Nanobody design review: Polyprotein 1

Target, Polyprotein 1 (possibly a single domain of it): MTTIVFMLMVYLGNTPEQERILFYDINRCKYFASKIMGQPPEPVTGRRYTAICKPVNVNLDNPNLRVF

Starting nanobody, numbered sequentially rather than by an antibody scheme: QVQLVESGGGPVEAGGSLRLSCAASGRTSSIYFMAWFRQAPGKEREFLSVLLWKYNVPSIADSVKGRFTMSRDPAKITVYLQMNGLKPEDTAVYYCAALRPTNGRRLENPESYDDWGQGTQVTVSS

This is the structural model for those sequences.
């Protein structure tokens, strides 16, 4: 059984963050993406975060899947 | 397992302010979200706010937006709930909760959270 959820994809500069955070609600995903991108440059590298919400199909029966 | 200890509750007059603290210890590296809930007598636990730990991004429930803010201490494993403009209807036990990611969980649902503090009482007099 699959359903559409929304993957928060975060980049620091051009480098994608490895951790993927999934949300049931696109508006929640967009809220977090917007707030992440509104942060000042990361202090160690001086690079900025960017973030997008990507719809993905997932199997909710997967015990390792984490959706918020 | 994560141990959570709330502090900072107490009596306050209407219109006043309080800052609640929640100190986390134990397996704190597994925390994805931290949240504040409250429970008034005879009511279910009410979601107030949640913070996405890694990026330090809080989200506040509409019912308290503009009066309550959530933050974390960058030097400690501690979250705060700043409560301003307190009203008698804010009287409740306030709980801190930590979510270590598992399947099928909604952030507003108390059952999504793995670890809970014992709560701190806030009493707002008129």
């Amino acid at each position: 059984m699959t359903t559409i959820v929304f993957m928060l994809m975060v980049y620091l500069g051009n480098t994608p963050e490895q951790e993927r955070i999934l949300f049931y609600d696109i508006n929640r995903c967009k809220y977090f993406a917007s707030k992440i991108m509104g942060q000042p440059p990361e202090p160690v590298t001086g690079r900025r975060y960017t973030a997008i919400c990507k719809p993905v199909n997932v199997n909710l029966d997967n015990p390792n899947l984490r959706v918020f | 397992q994560v141990q959570l200890v709330e502090s900072g509750g107490g009596p306050v007059e209407a219109g006043g302010s309080l800052r609640l603290s929640c100190a986390a210890s134990g397996r704190t590296s597994s925390i994805y979200f931290m949240a504040w809930f409250r429970q008034a007598p005879g009511k279910e636990r009410e979601f107030l706010s949640v913070l996405l730990w890694k990026y330090n991004v809080p989200s506040i429930a509409d019912s308290v937006k503009g009066r309550f803010t959530m933050s974390r201490d960058p030097a400690k494993i501690t979250v705060y709930l700043q409560m301003n403009g307190l009203k008698p209807e804010d009287t409740a036990v306030y709980y801190c909760a930590a979510l270590r990611p598992t399947n099928g969980r909604r952030l507003e649902n108390p059952e999504s959270y793995d670890d809970w503090g014992q709560g701190t009482q806030v009493t707002v007099s008129s």

All structures and effects described here come from comparing computed models, and none is measured.

1. Y55W/P101G. Binder Y55, in CDR2, lies against target V10, I36 and Y49 and hydrogen-bonds to E17 and, through a backbone contact, Q39. P101, in CDR3, rests on target R66. The predicted effect on binding is strongly favorable, and the pair enters the working design. W55 keeps the tyrosine's contacts and extends to target L8, E19 and I21, while G101 only grazes R66 and F68. Binder Y32 loses its bond to E19, and L52 leaves I21. The larger ring probably fills this mostly hydrophobic patch better, though glycine may also relax CDR3.

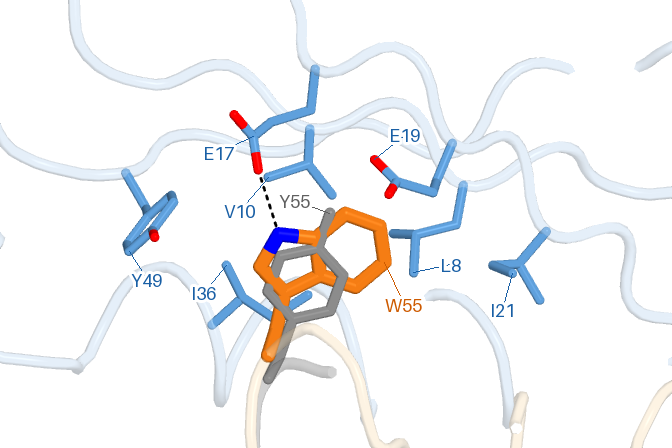
Y55W among target L8, V10, E17, E19, I21, I36 and Y49, with the old side chain gray, the new one orange and target residues blue. These views use one predicted model apiece and draw its polar contacts as dashes; some don't hold up in repeat predictions, and the text doesn't count them.

2. Y32F/V57T. Binder Y32, in CDR1, touches target I21, R66 and F68, and V57, in CDR2, sits on the target helix at F32, K35 and I36. With both mutations in the working design, predicted binding is greatly weakened, so neither is kept. The new phenylalanine loses R66, and binder F33 loses target F32. T57 keeps the valine's partners but brings a hydroxyl to a largely nonpolar surface. Either change could be responsible.

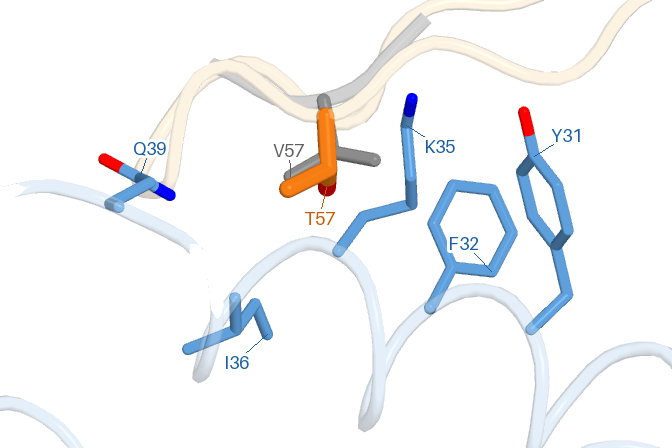
V57T beside target Y31, F32, K35, I36 and Q39.

3. K54G. Binder K54, in CDR2, forms salt bridges with target E17 and E19. Bearing glycine here, the binder is expected to bind far less strongly, and lysine stays. G54 has no lasting contact with the target. Binder R105 also settles against target F68 and R66, bringing like charges together. The simplest reading is that this acidic loop needs a positive partner, although glycine may loosen CDR2 as well.

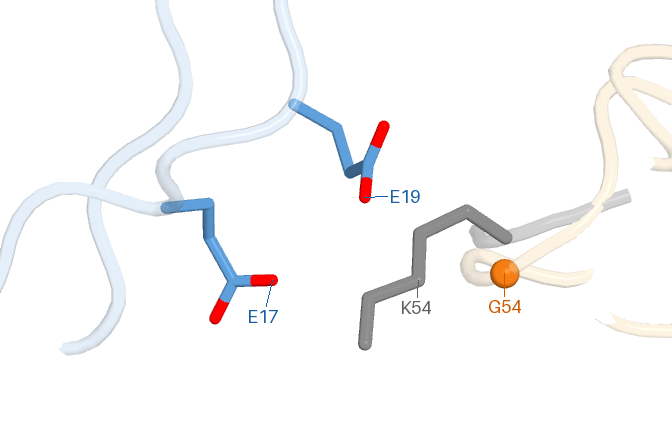
K54G opposite target E17 and E19.

4. G101S/R106Y. Both positions are in CDR3, where G101 brushes target R66 and F68 and R106 has no steady partner. The variant looks like a worse binder than the working design in the model and is set aside. Y106 gains contact with target Y24, S101 only skims R66, and binder Y32 loses I21. The added aromatic contact does not rescue the pair, and the loop may prefer glycine's backbone freedom at 101.

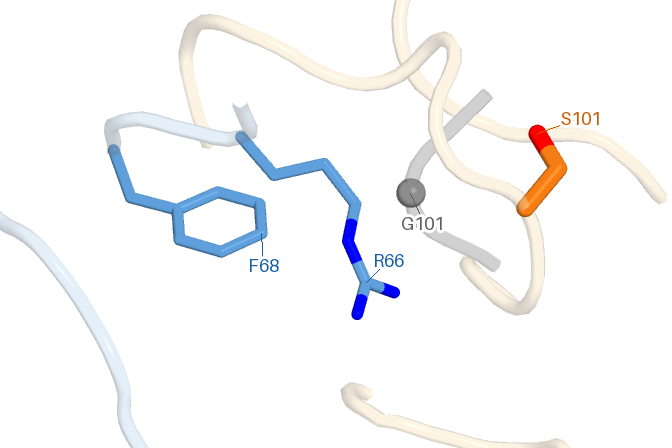
G101S near target R66 and F68.

5. P58L/L107G. Binder P58, in CDR2, makes a backbone hydrogen bond with target Y31, and L107, in CDR3, lies against target R28 and F68. The computed effect on binding is strongly unfavorable, and both are dropped. The model cannot place this binder reliably, so there are no new contacts to read. Losing proline's rigidity or leucine's nonpolar bulk could each unsettle the interface.

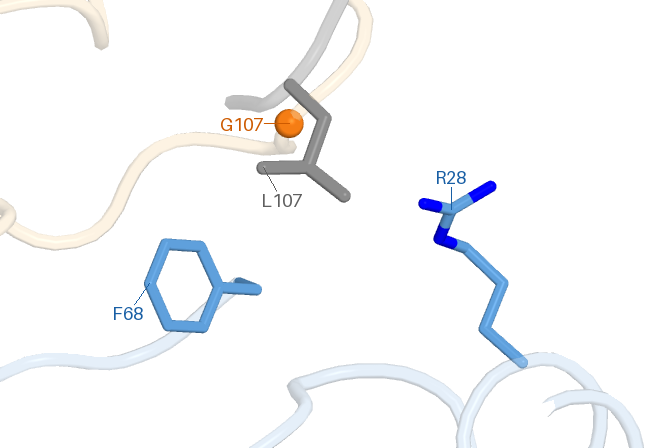
L107G with target R28 and F68.

6. W55F/E108K. Binder W55 covers the target patch around L8, V10, I21, I36 and Y49 and bonds to E17 and Q39, while E108, in CDR3, forms a salt bridge with target R28. When these mutations are introduced, modelled binding is much weaker, and the working design is unchanged. F55 loses L8, E19, Y49 and both hydrogen bonds, and K108 finds no partner. A smaller ring with no donor and a positive charge near an arginine are both plausible costs.

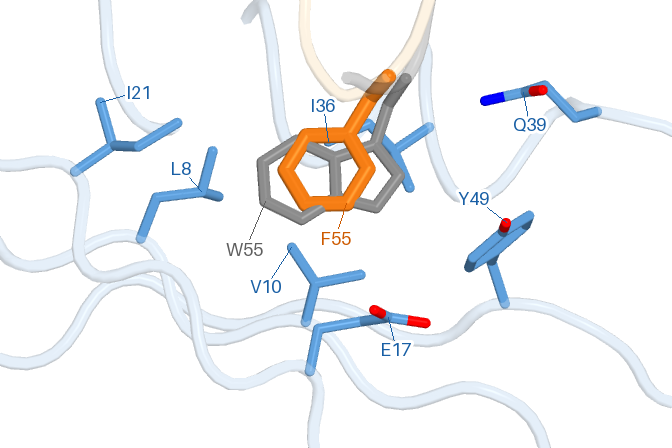
W55F among target L8, V10, E17, I21, I36, Q39 and Y49.

7. S29D/S59Q. Binder S29, in CDR1, makes no steady contact, and S59, at the end of CDR2, touches target Y31. With this pair the binder is predicted to bind more strongly, and both mutations join the working design. Q59 keeps Y31, reaches target F32 and hydrogen-bonds to R28, whereas D29 remains off the interface. The longer polar side chain at 59 is the likelier source of the gain, but it is not tested alone.

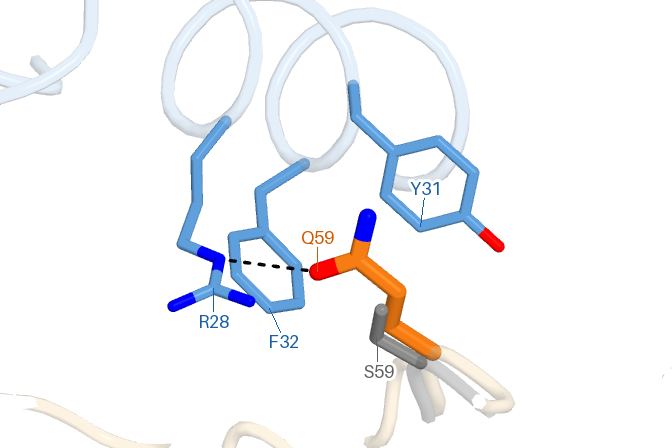
S59Q beside target R28, Y31 and F32.

8. L99Y. Binder L99, in CDR3, rests against F68, the target's C-terminal residue. The tyrosine variant looks like a poorer binder in the prediction and is not retained. Y99 still meets F68 and adds no new partner, while binder Y32 loses a hydrogen bond to target R66. Leucine's compact, branched shape may simply fit this spot better.

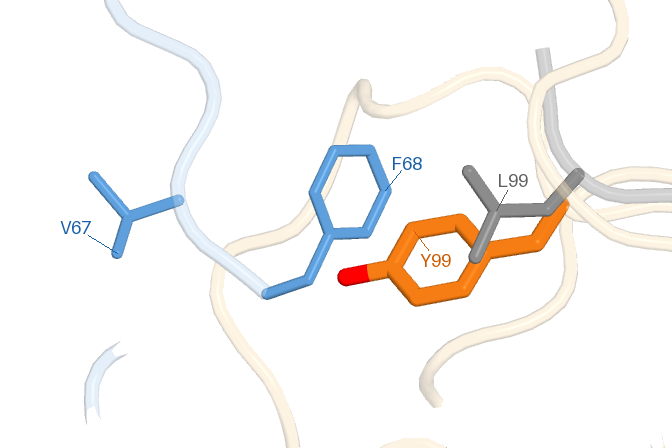
L99Y next to target V67 and F68.

9. E108D. Binder E108 pairs with target R28. Shortening it is predicted to be unfavorable for binding, so glutamate stays. D108 carries the same charge but makes no stable contact. Aspartate is one methylene shorter and apparently cannot reach the arginine, which suggests that this salt bridge depends on length as well as charge.

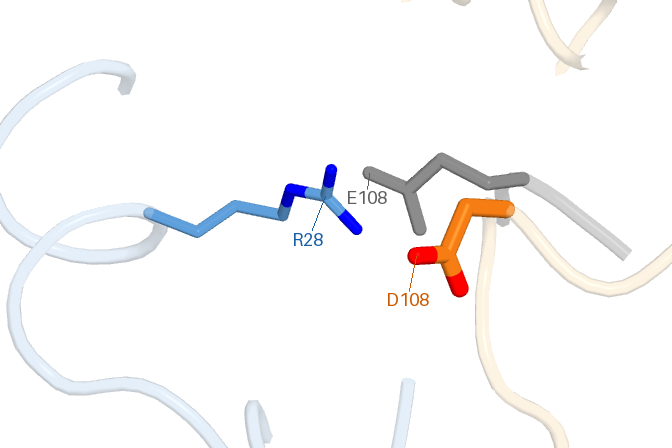
E108D opposite target R28.

10. W55F/E108G. Binder W55 again starts in its broad target patch, bonded to E17 and Q39, and E108 in its salt bridge with R28. With these mutations, predicted binding falls sharply, and the pair is rejected. F55 holds on to Y49 and the Q39 backbone bond this time, but loses L8, E19, I21 and the hydrogen bond to E17. G108 contacts nothing. Since no positive charge is added here, the large drop in step 6 need not come from repulsion.

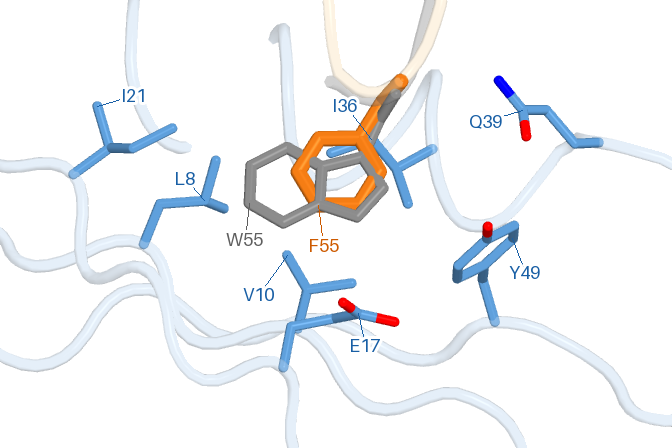
W55F with target L8, V10, E17, I21, I36, Q39 and Y49.

11. L99M. Binder L99 has target F68 as its only partner. Bearing methionine, the binder is computed to bind less strongly, and leucine is kept. M99 also touches F68, so the contacts do not explain the loss. Together with step 8, the result suggests a preference for leucine's shape over either a ring or a flexible chain.

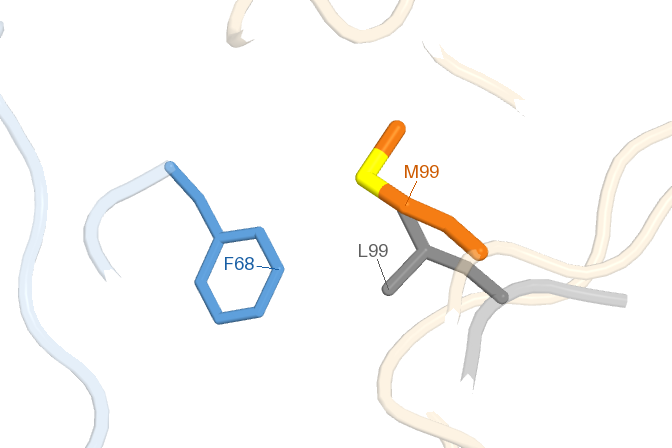
L99M against target F68.

12. R105Q. Binder R105, in CDR3, hydrogen-bonds to the backbone of target L65 and lies along R66. The variant looks like neither a better nor a worse binder in the model, and the working design stays as it is. Q105 makes only glancing contact with target L65, V67 and F68, and binder Y32 loses its bond to R66. The arginine's contacts seem worth little overall, perhaps because they hold it beside another positive charge.

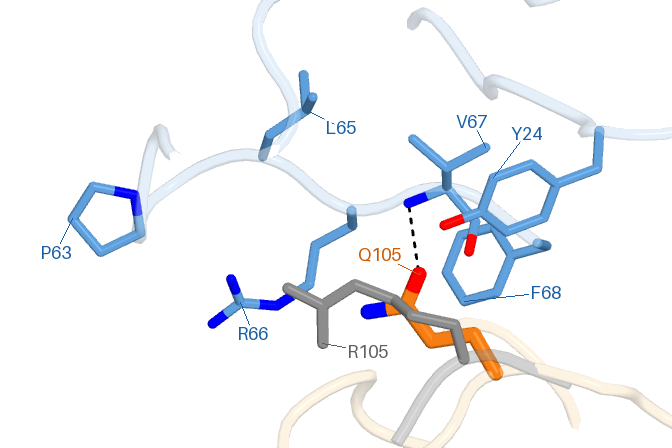
R105Q near target Y24, P63, L65, R66, V67 and F68.

13. L52A. Binder L52, in CDR2, touches F32 on the target helix. The predicted effect of alanine is strongly unfavorable, and the mutation is discarded. A52 still reaches F32, but binder W55 loses target E19 and Q59 loses target F32. Leucine probably fills space that keeps its CDR2 neighbors seated, and so matters more than its own contact suggests.

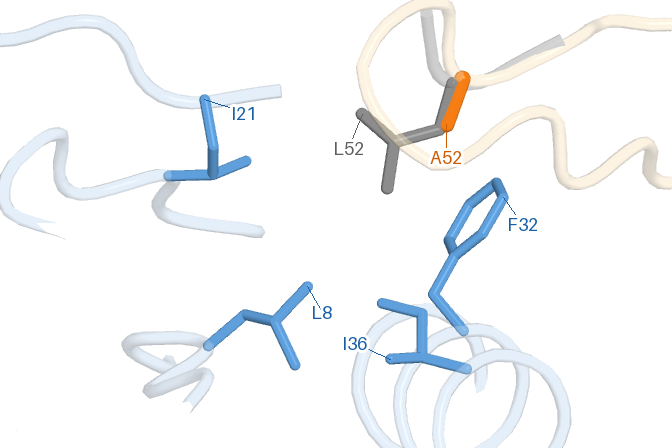
L52A among target L8, I21, F32 and I36.

14. G101Y. In the working design, binder G101 now makes a backbone hydrogen bond with target R66. When tyrosine is introduced, binding is predicted to weaken, so glycine remains. Y101 preserves that bond and adds contact with R66, while binder Y32 loses its own bond to the arginine. That same loss comes at no net cost in step 12, so a loop that prefers glycine may be the better explanation.

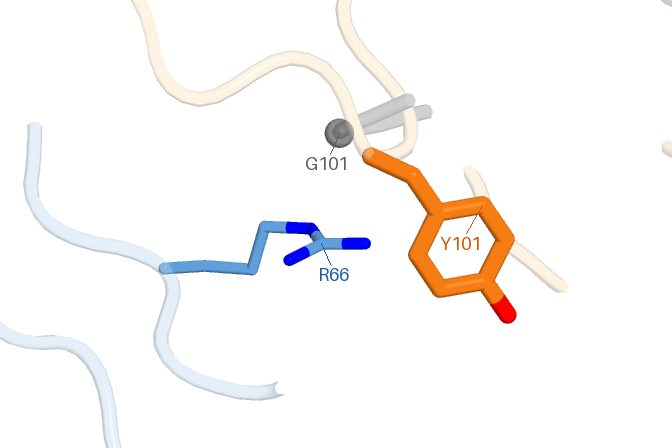
G101Y beside target R66.

15. R105G. Binder R105 bonds to the target L65 backbone and lies against R66. With glycine here, the binder is expected to bind more strongly, and the mutation enters the working design. G105 forms a backbone-to-backbone hydrogen bond with target V67, and binder T102 gains a backbone bond with R66. Binder Y32 gives up I21 and R66. Glutamine also removes the charge without a gain, so the benefit probably comes from letting the CDR3 backbone approach the target's tail.

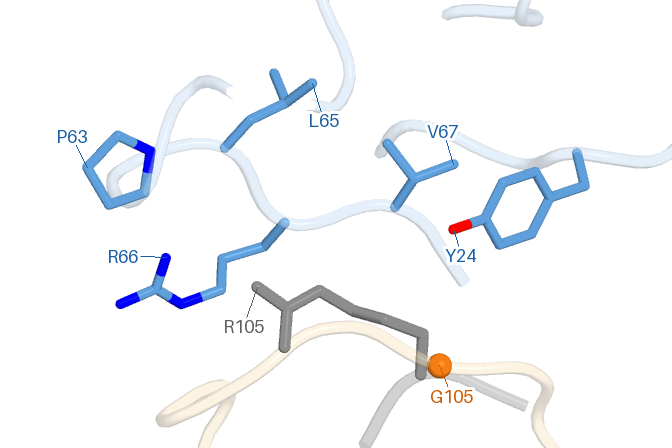
R105G near target Y24, P63, L65, R66 and V67.

16. L52Y/V57A. Binder L52 touches target F32, and V57 touches F32, K35 and I36. The modelled variant looks like a worse binder than the working design and is not carried forward. Y52 adds target L8, but A57 loses I36. Binder W55 also loses its bonds to E17 and Q39, and K54 no longer lies against E19. A bulky ring at 52 may displace CDR2, and alanine may cover the helix less well.

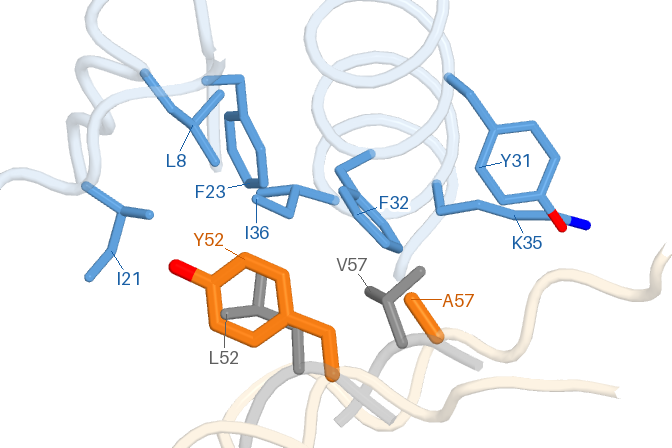
L52Y/V57A with target L8, I21, F23, Y31, F32, K35 and I36.

17. Y32G/G105E. Binder Y32 now touches only target F68, and G105 bonds to the V67 backbone. The pair is predicted to be unfavorable for binding, and both are dropped. G32 makes no contact, and E105 leans on F68 in place of the V67 bond. Binder G101 and T102 lose their backbone bonds with target R66, while F33 and L52 gain I21. A side chain at 105 may disturb the backbone pairing, though the missing tyrosine could also contribute.

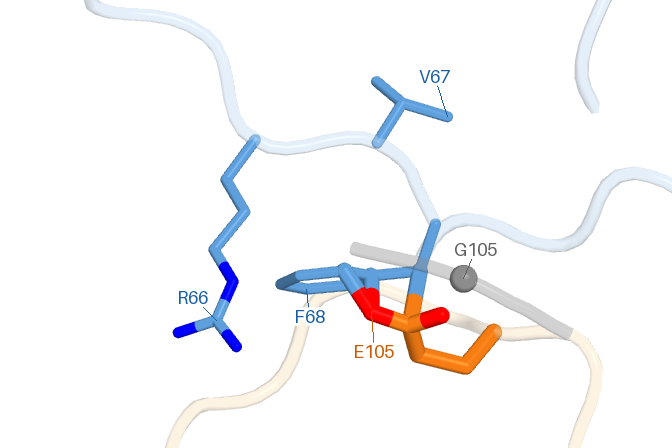
G105E beside target R66, V67 and F68.

18. G101I/G105Y. These binder glycines make backbone hydrogen bonds with target R66 and V67, respectively. When both are replaced, predicted binding is greatly weakened, and the glycines stay. I101 scarcely reaches R66, and Y105 turns to target Y24, which binder R106 loses. The bonds from 101, 102 and 105 all disappear, although binder R100 gains a backbone bond with R66 and Y32 touches it again. Bulky residues probably force CDR3 out of its close fit.

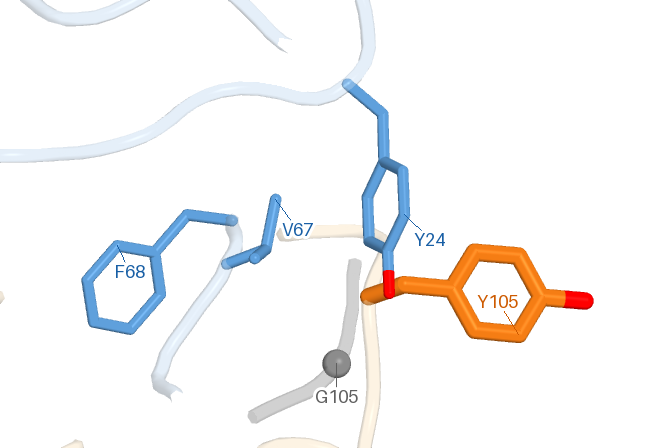
G105Y near target Y24, V67 and F68.

19. F33H/L52F. Binder F33, in CDR1, contacts target F23, F32 and F68, and L52 contacts target F32. Bearing both mutations, the binder is computed to bind far less strongly, and neither is kept. H33 retains only F68, while F52 spreads to target L8, I21 and F23. Binder Y32 gains I21 and bonds to E19 and R66. As in step 16, however, W55 loses its bonds to E17 and Q39, and K54 no longer lies against E19. An aromatic at 52 may crowd CDR2, and polar histidine probably suits the aromatic cluster poorly.

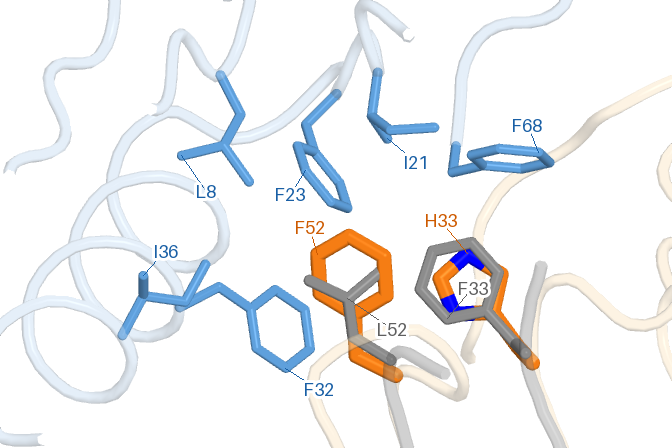
F33H/L52F among target L8, I21, F23, F32, I36 and F68.

The best design overall is the working design from step 15, carrying S29D/Y55W/S59Q/P101G/R105G. It is predicted to bind far better than the starting nanobody, and its interface is modelled with confidence.

Final sequence: QVQLVESGGGPVEAGGSLRLSCAASGRTDSIYFMAWFRQAPGKEREFLSVLLWKWNVPQIADSVKGRFTMSRDPAKITVYLQMNGLKPEDTAVYYCAALRGTNGGRLENPESYDDWGQGTQVTVSS

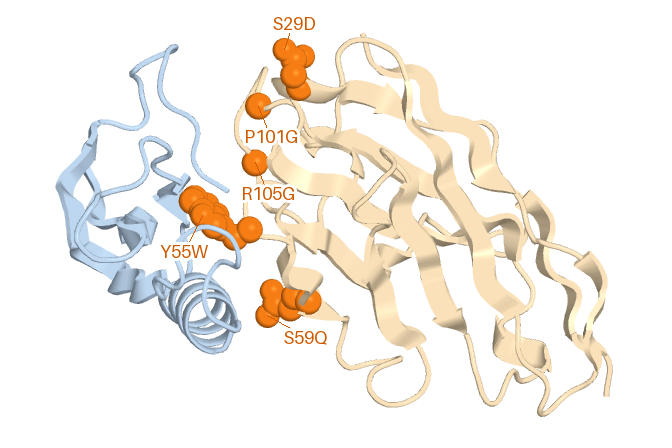
The whole final complex, with the target pale blue, the binder pale orange and side chains that differ from the start as orange spheres.

The predictions favor a binder anchored by CDR2. Tryptophan at binder position 55 covers target V10, I36 and Y49 while bonding to E17 and Q39, and lysine at 54 answers the acidic E17/E19 loop. Along the target helix, they favor leucine at 52, valine at 57, proline at 58 and glutamine at 59. Binder F33, L99 and L107, joined by Y32, supply nonpolar surface around target F68, and position 108 needs glutamate's length and charge to reach target R28. Glycines at 101 and 105 appear to let CDR3 bond through its backbone to the target's tail at R66 and V67. The support is most direct at 52, 54, 99, 101, 105 and 108, where single mutations are tested; the other preferences rest on paired changes.

The predictions argue against removing the charge at 54, shortening or neutralizing 108, shrinking 52 or 55, and putting bulky side chains on the CDR3 glycines. Aromatics at 52, 99 and 101 appear only in designs with weaker predicted binding, even where they add contacts, so extra contact is worth pursuing only if the neighboring interactions survive.